An arginine on a helix near the target's C-terminus stands out at this site: in the starting model, it meets a tyrosine, a serine and an aspartate from a single antibody loop. The target is the MPN domain of UPF0758 protein CT0611 from Chlorobaculum tepidum, and the binder is an antibody Fv.

Target sequence: KVKGARDVFEYMKGRIPDETKEHLFVLFLSTKNQILRHETITIGTLTASLIHPREIFKAAIRESAHSIILVHNHPSGDVQPSNADKQVTSILKKAGDLLQIELLDHVIVGNNDWFSFRDHALL

Starting design: VH: QVQLVQSGAEVKKPGASVKVSCKASGYTFDNYAMHWVRQAPGQGLEWMGRINLSDGTTKYAPRLQDRVTMTRDTSTSTVYMELSSLRSEDTAVYYCARSGSHSPLGYWGQGTTVTVSS VL: DVVMTQSPLSLPVTLGQPASISCKSSQSFLEGYSGNDVHWFQQRPGQSPRRLIYKVSNRDSGVPDRFSGSGSGTDFTLKISRVEAEDVGVYYCMQAVKLPYTFGQGTRLEIK

Modelled complex:
Amino acid sequence: KVKGARDVFEYMKGRIPDETKEHLFVLFLSTKNQILRHETITIGTLTASLIHPREIFKAAIRESAHSIILVHNHPSGDVQPSNADKQVTSILKKAGDLLQIELLDHVIVGNNDWFSFRDHALL
Amino acid sequence: QVQLVQSGAEVKKPGASVKVSCKASGYTFDNYAMHWVRQAPGQGLEWMGRINLSDGTTKYAPRLQDRVTMTRDTSTSTVYMELSSLRSEDTAVYYCARSGSHSPLGYWGQGTTVTVSS
Amino acid sequence: DVVMTQSPLSLPVTLGQPASISCKSSQSFLEGYSGNDVHWFQQRPGQSPRRLIYKVSNRDSGVPDRFSGSGSGTDFTLKISRVEAEDVGVYYCMQAVKLPYTFGQGTRLEIK
């Protein structure tokens, strides 16, 4: 069960195959905020043009997810969001609201810290 | 070092509007939200709303939503709160506050006194 | 709106003695994402509020370790293990779990 961004950060420990590369993941959640599964969306520098809401929400529907959380790493360890991170979050928030599969958070993970879009009121 | 510097005190008559500014420095402006909180004399704190500084979207307290407007100017790193149709009960100190690490309202401005009197 | 109810509202304390402030929410925060979004602020006379504790139990940078927070669900507590003269002021809890964010009424701490 995920109760906040710290739990997301802890869940991702040991689950990023090559920490020298940027990975974007989606976590699919049950109605009780249990992680059903995670899925890698992209590997490499994140840009808004590489994000396809259709594919993400197709997977979410297939998993019967009640909600989703986005997670990605910054290989540098700096957890501050880029403009691309903000754009991706905005796009997927709007798509989730329309489909009623809520984007609960977007968590950027670094070496020993994280940045939560929800905690910064950017969601 | 995060700093939030607010505009000076205002005296207004009922029915007027007031616009308070909050200039931010020491951090990446649009990675955060800005909140506004007010405090009437001798009273507690009331959250008024917040603005997402990245995209300009807002959430307002329902009691105020038809009278409050929050905006930002990214080029000057400044946030504005405008309260219209002022009443005597709007007399208060108005604070801007930015989210801190992992939580809201971590950094506060010095406050702006707004006095509404006939 | 979630109502946050503080007790006591007035708290006279002898220097060096412990103090405890209770904050109760009108709704339980046990379920859901970020249900621990309850925070404590101190406002010294004539000053802006200052956050002391975020997310129930985490002290902000520069806050003395005599301050601690705890709680869950509906019941939250701020404790000061040994009150000092500089602790005089009004203490507020706040929830950020549900919009609108709401504060407790405040607890005035005074040295008797």

Every structure and outcome here comes from prediction, with nothing measured at the bench. HC and LC mark the binder's heavy and light chains, and numbering is sequential along each chain rather than following an antibody scheme.

At the start, LC Y33 lies against target V2, K3, G4, I69, L104, D105 and R118, while LC D37 and LC K55 form salt bridges with target R118 and D119, respectively. The heavy chain covers target Q80, P81, K86, D113, W114 and H120 to L122.

## Trial 1: HC 52, LC 32 and 34

HC N52L with LC G32E/S34D leaves the modelled interaction about the same. LC D34 turns a hydrogen bond with target R118 into a salt bridge, but also brings its negative charge near target D119, so attraction and repulsion may cancel. HC L52 rests on target L122 as the asparagine does, and LC E32 stays peripheral.

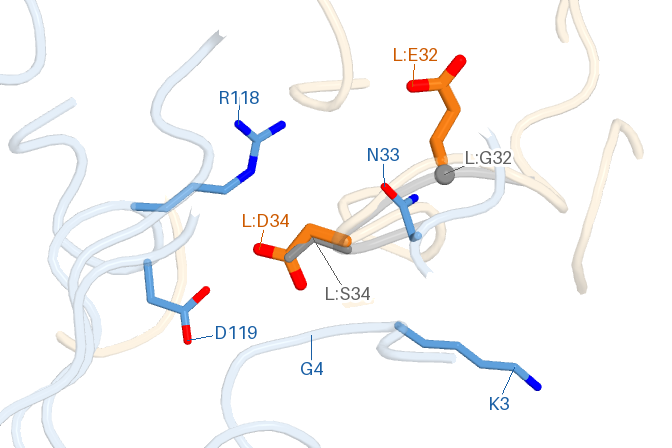
LC G32E/S34D near target K3, N33, R118 and D119, with old side chains gray, new ones orange and target residues blue. These views use one predicted model apiece and draw its polar contacts as dashes; the text goes by what most predictions agree on, which may be fewer bonds.

## Trial 2: HC 52

HC N52F is disfavored by the calculation. The ring leaves target L122 for F115 and H120, the pose shifts, and HC D30 loses its bonds to target K86. Since leucine is tolerated here, the larger, rigid ring may not fit the original arrangement.

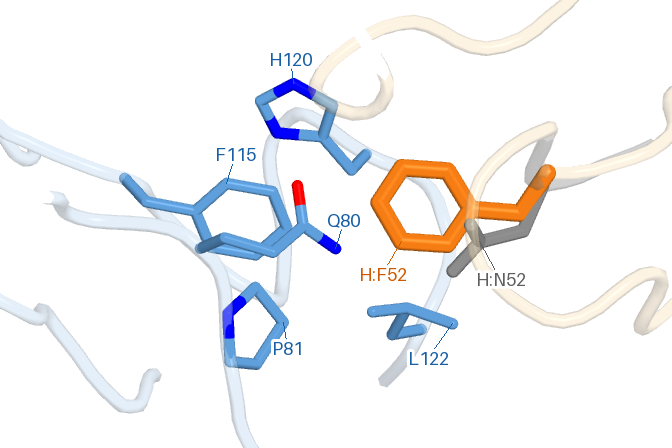
HC N52F near target F115, H120 and L122, with the old binder laid onto the new pose.

## Trial 3: HC 31 and LC 33

With HC N31Y and LC Y33D, the design is expected to be a far weaker binder. Beforehand, HC N31 hydrogen-bonds to target Q80 and K86, and LC Y33 to target D105 and the A5 backbone. Afterwards the antibody cannot be placed reliably, so the new contacts are unknown and neither substitution can be blamed alone.

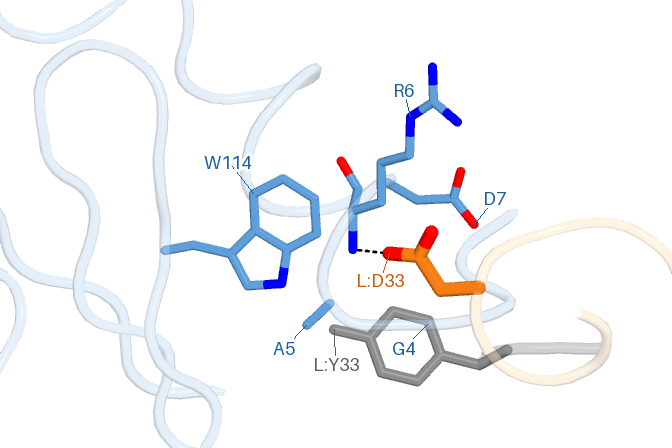
LC Y33D with target G4, A5, R6 and D7, the old binder overlaid on the new pose.

## Trial 4: LC 34 and 36

LC S34G/N36D makes the modelled interaction stronger, and this becomes the best design so far. LC G34 keeps the backbone hydrogen bond to target K3 but gives up the serine's contacts with target R118. LC 36 has no consistent partner in either form. The contacts do not explain the gain, though glycine may let this loop, CDR-L1, bend more comfortably.

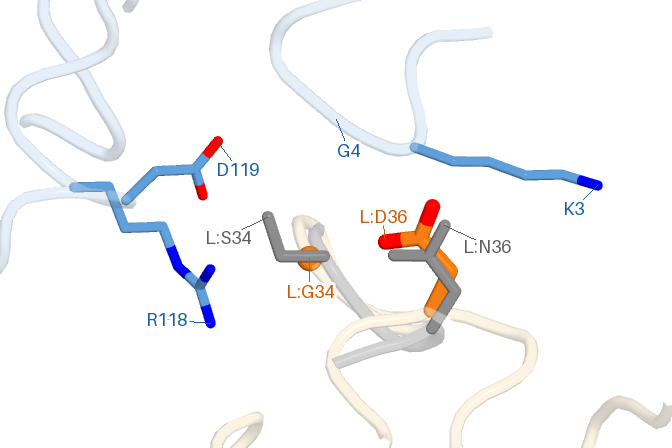
LC S34G/N36D beside target K3, G4, R118 and D119.

## Trial 5: HC 30

HC D30Y is neither favored nor disfavored against the best design so far. The salt bridge and backbone hydrogen bond to target K86 give way to a glancing contact. HC S54 picks up a hydrogen bond to that lysine, which may compensate.

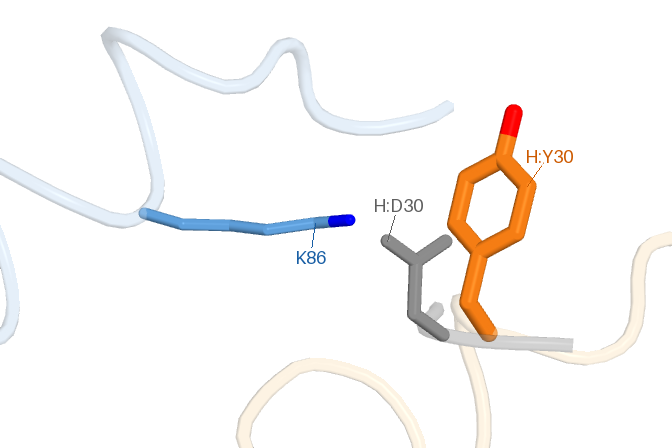
HC D30Y beside target K86.

## Trial 6: HC 32

The calculation slightly favors HC Y32N, and it is carried forward. The tyrosine rests against target H120, whereas the smaller asparagine only grazes H120 and L122. HC D30 also loses its backbone hydrogen bond to target K86, so the contacts offer no clear reason for the small gain.

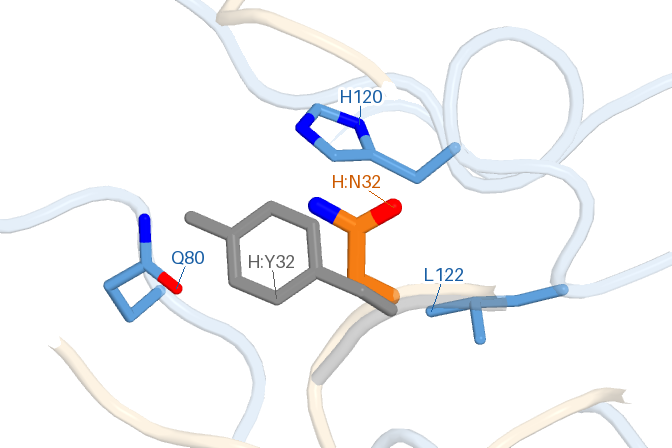
HC Y32N near target Q80, H120 and L122.

## Trial 7: LC 30

After LC L30V, predicted binding is essentially unchanged. The leucine only brushes target K1, and the shorter valine has no lasting contact, so there seems little to lose here.

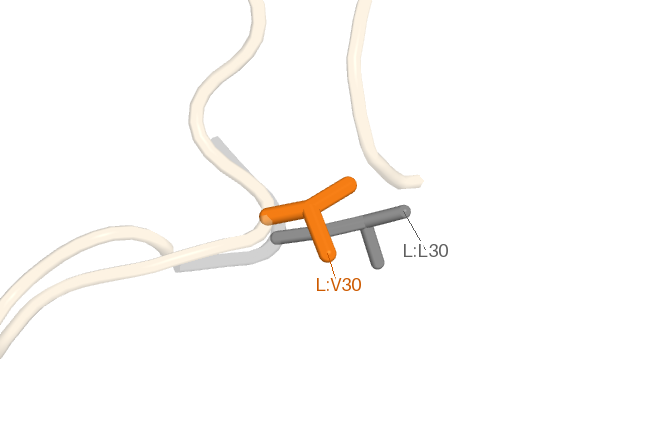
LC L30V, with no target residue close enough to draw.

## Trial 8: LC 33

With LC Y33E, the modelled interaction gets weaker. The tyrosine's broad packing and hydrogen bonds disappear, and glutamate merely skims target N33, H66 and R118. LC G34 also loses its backbone bond to target K3. A carboxylate probably suits neither the hydrophobic target I69 and L104 nor the acidic D105.

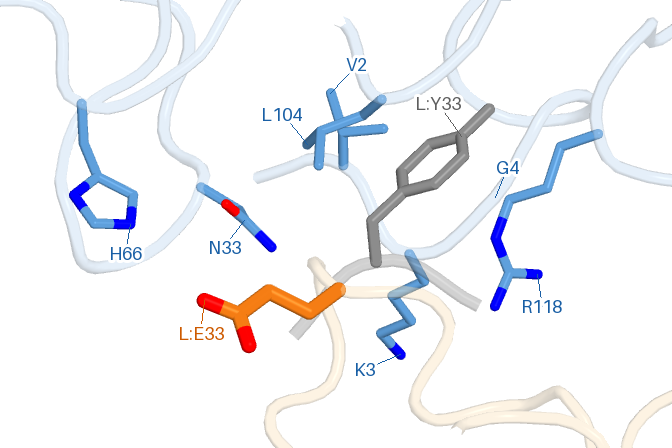
LC Y33E among target K3, N33, H66, L104 and R118.

## Trial 9: HC 50 and 101, LC 97

HC R50W/S101K with LC V97W makes no appreciable difference to the calculation. HC K101 gains a salt bridge with target D113, while HC W50 stays on target A121 but loses the arginine's hydrogen bond to the target L123 backbone. LC W97 keeps a backbone bond to target R118. Gains and losses may balance.

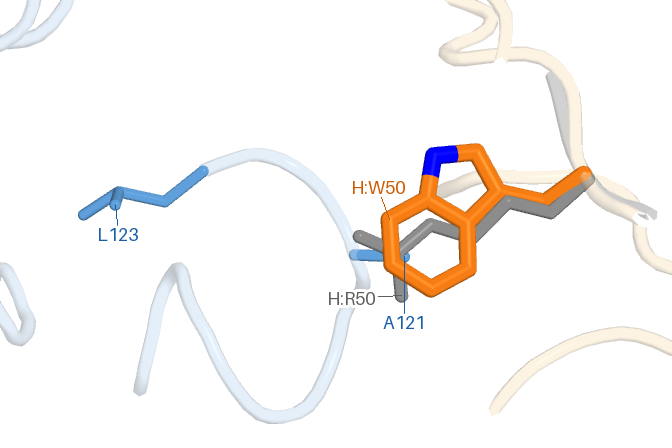
HC R50W beside target A121 and L123.

## Trial 10: LC 33

The LC Y33N variant is expected to be a weaker binder. Of the tyrosine's partners, only target L104 remains, and the backbone bond between LC G34 and target K3 is lost again. Asparagine is neutral, which suggests that losing the ring's reach and surface is costly even without added charge.

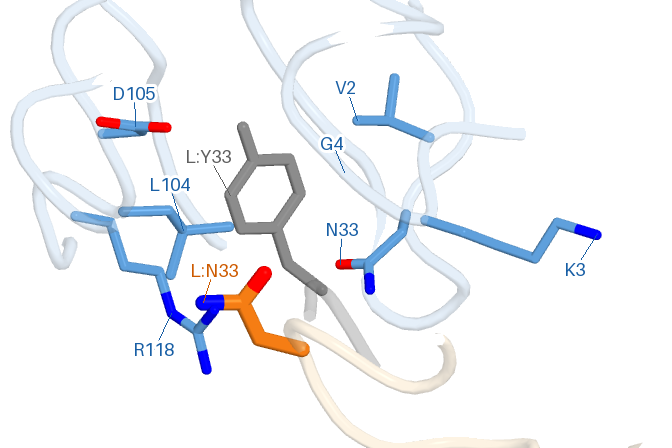
LC Y33N among target K3, L104, D105 and R118.

## Trial 11: LC 37

LC D37Y is probably disfavored by the calculation. The aspartate forms a salt bridge with target R118, despite lying near the like charge of target D119. Tyrosine instead leans on R118 and hydrogen-bonds to D119, which may not fully repay the lost charge pair.

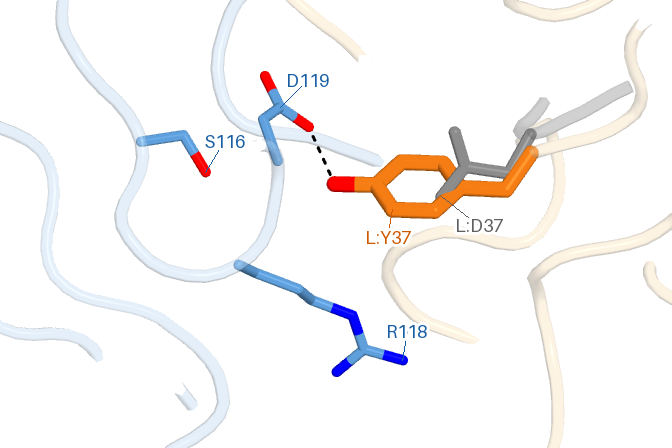
LC D37Y near target S116, R118 and D119.

## Trial 12: HC 31 and 102, LC 33

Combining HC N31W/H102D with LC Y33R makes the modelled interaction far weaker. All the replaced residues are well engaged: HC N31 around target Q80 and K86, HC H102 at target D113 and W114, and LC Y33 around target L104. No reliable pose emerges. An aspartate near target D113 could be repelled, but the individual effects cannot be separated.

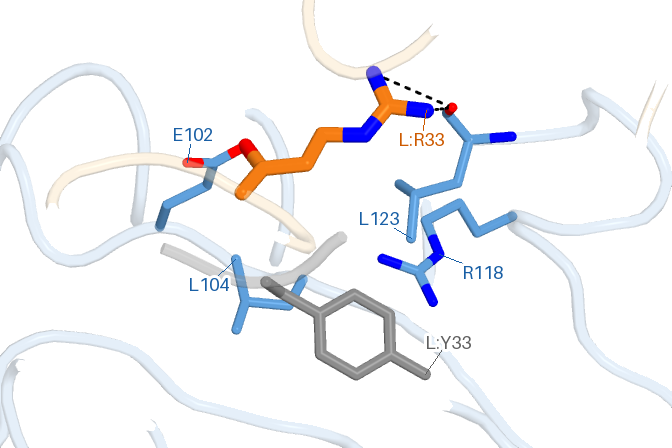
LC Y33R with target E102, L104, R118 and L123, the old binder overlaid on the new pose.

## Trial 13: HC 31

HC N31S is expected to bind about as well as the best design so far. Serine keeps the contact with target P81 and the hydrogen bond to K86, while dropping the bonds to Q80 and the P81 backbone and the packing against F115. A small polar side chain appears sufficient.

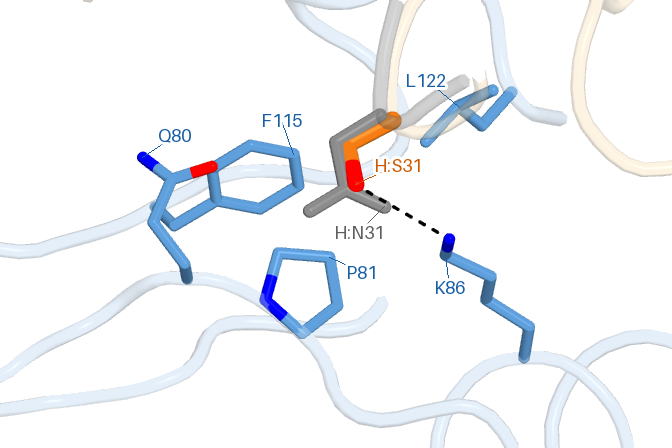
HC N31S near target Q80, P81, K86 and F115.

## Trial 14: LC 97

With LC V97D, the modelled interaction holds level. The backbone hydrogen bond to target R118 persists, and the aspartate adds a salt bridge. Because that arginine already pairs with LC D37, another acid may barely repay the cost of shedding its water.

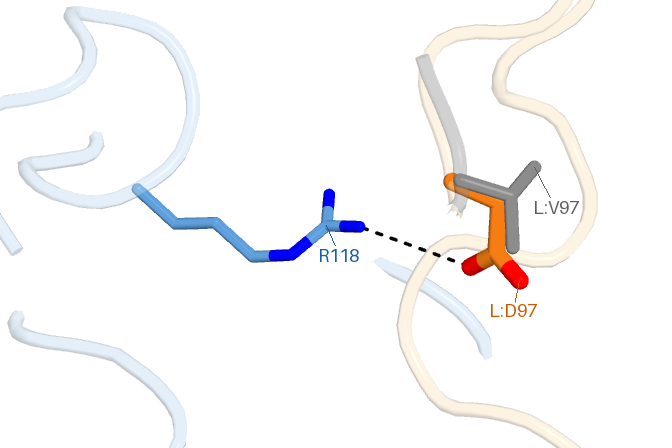
LC V97D beside target R118.

## Trial 15: HC 30 and 35

The calculation is indifferent to HC D30Q/H35M. HC D30 has no stable contact in the best design so far, and glutamine only just reaches target K86. Histidine and methionine at HC 35 both graze target A121, so little changes at the interface.

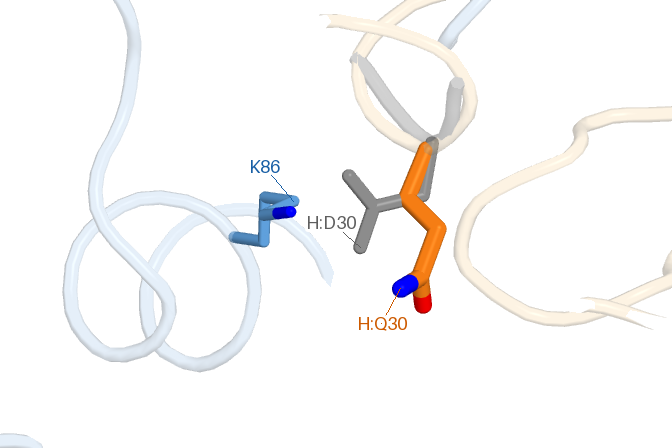
HC D30Q beside target K86.

## Trial 16: HC 31 and 52

HC N31R/N52I is expected to give a weaker binder. HC R31 lies along target Q80, P81 and K86 but loses the asparagine's hydrogen bonds to Q80 and K86, while HC I52 settles against target L122. A positive charge beside that lysine is a plausible cost, although the isoleucine may also contribute.

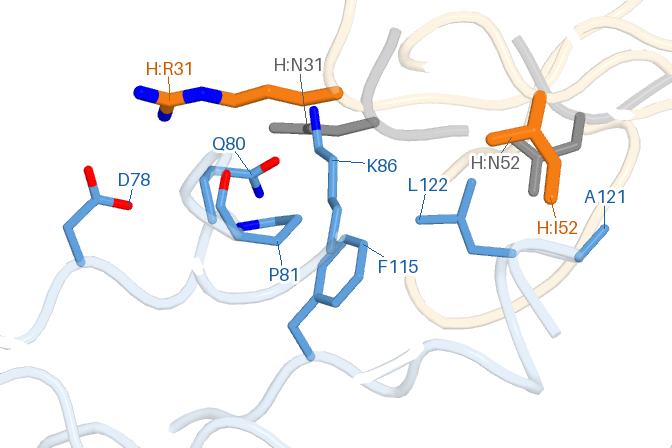
HC N31R/N52I near target Q80, P81, K86 and L122.

## Trial 17: HC 32, LC 32 and 33

HC N32E with LC G32T/Y33Q leaves predicted binding about where it is. LC Q33 loses most of the tyrosine's contacts but touches target L104 and hydrogen-bonds to target N33, while LC T32 has no regular partner. HC E32 gains packing and a hydrogen bond with target H120. These new contacts may offset the missing ring.

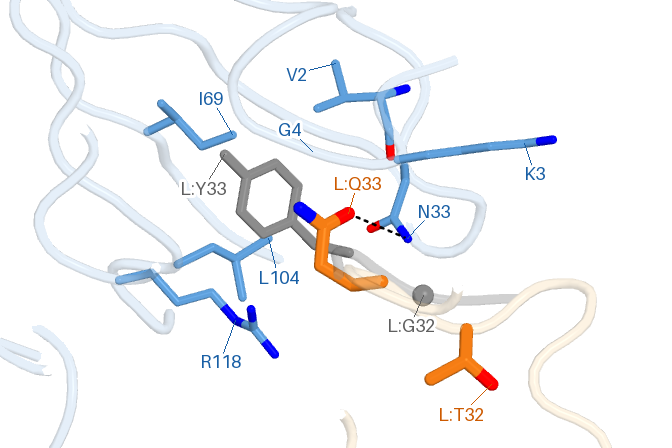
LC G32T/Y33Q among target K3, N33, I69 and L104.

## Trial 18: HC 104

With HC P104T, the modelled interaction gets slightly stronger, and the substitution is kept. Both residues only skim target D119. Elsewhere, HC N32 settles against target H120 and HC H102 loses a hydrogen bond to target W114. Any benefit is probably indirect, perhaps from freeing CDR-H3 of a rigid proline.

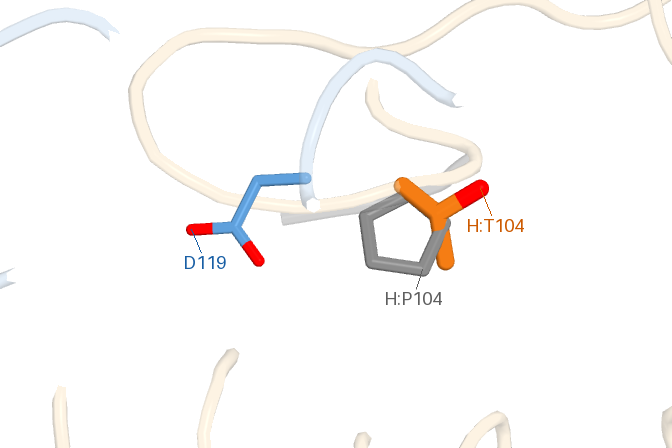
HC P104T beside target D119.

## Trial 19: HC 32, LC 35 and 98

HC N32Y with LC G35D/K98R is favored by the calculation and carried forward. The restored tyrosine keeps the contact with target H120, adds F115 and hydrogen-bonds to Q80. Target H120 gains a hydrogen bond from HC S99 while losing its backbone bond to HC A33. LC D35 only brushes target K3, and LC R98 has no consistent contact. The tyrosine makes the most visible difference, but removing it is slightly favored in trial 6, so its value may depend on the surrounding substitutions.

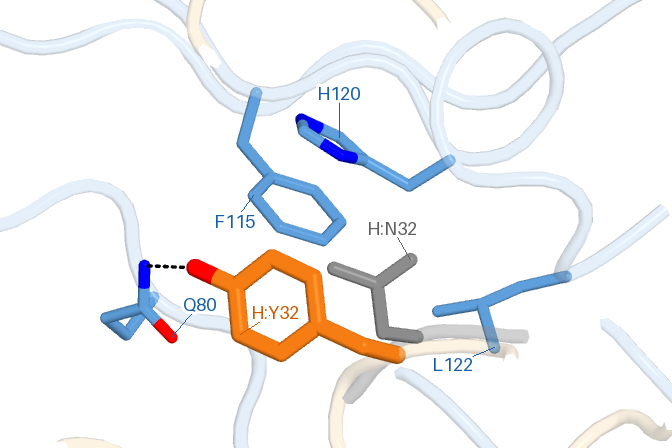
HC N32Y near target Q80, F115, H120 and L122.

## The resulting design

The overall best is the design from trial 19, which is expected to be a far stronger binder than the start. It carries HC P104T and LC S34G/G35D/N36D/K98R, with HC 32 back at tyrosine.

Final design: VH: QVQLVQSGAEVKKPGASVKVSCKASGYTFDNYAMHWVRQAPGQGLEWMGRINLSDGTTKYAPRLQDRVTMTRDTSTSTVYMELSSLRSEDTAVYYCARSGSHSTLGYWGQGTTVTVSS VL: DVVMTQSPLSLPVTLGQPASISCKSSQSFLEGYGDDDVHWFQQRPGQSPRRLIYKVSNRDSGVPDRFSGSGSGTDFTLKISRVEAEDVGVYYCMQAVRLPYTFGQGTRLEIK

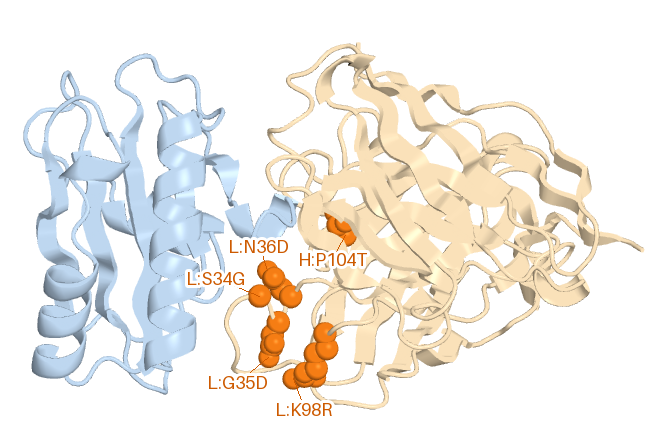
The final complex, with the target pale blue, the binder pale orange and side chains that differ from the start as orange spheres.

On the light chain, the predictions favor tyrosine at LC 33, where it spans the target's N-terminal residues, I69 and L104 and hydrogen-bonds to D105. Glutamate and asparagine are each disfavored there, and glutamine breaks even in the one combination tried. The favored design also has glycine at LC 34, bonded through its backbone to target K3, and complementary charges at LC D37 and LC K55 facing target R118 and D119, though that lysine is never varied.

On the heavy chain, the predictions favor a small polar residue at HC 31 beside target P81 and K86, and accept asparagine or leucine at HC 52 near target L122. In the final setting, HC Y32 covers target F115 and H120, and HC H102 engages target D113 and W114.

The calculations argue against phenylalanine at HC 52 and probably against trading the LC D37 salt bridge for a ring. Bulky residues at HC 31 are suspect, though tried only in combination. Designs with extra salt bridges to target R118 or D113 show no net gain. The retained substitutions make little side-chain contact with the target, so what the predictions favor overall is keeping the main contact residues and adjusting the loops around them.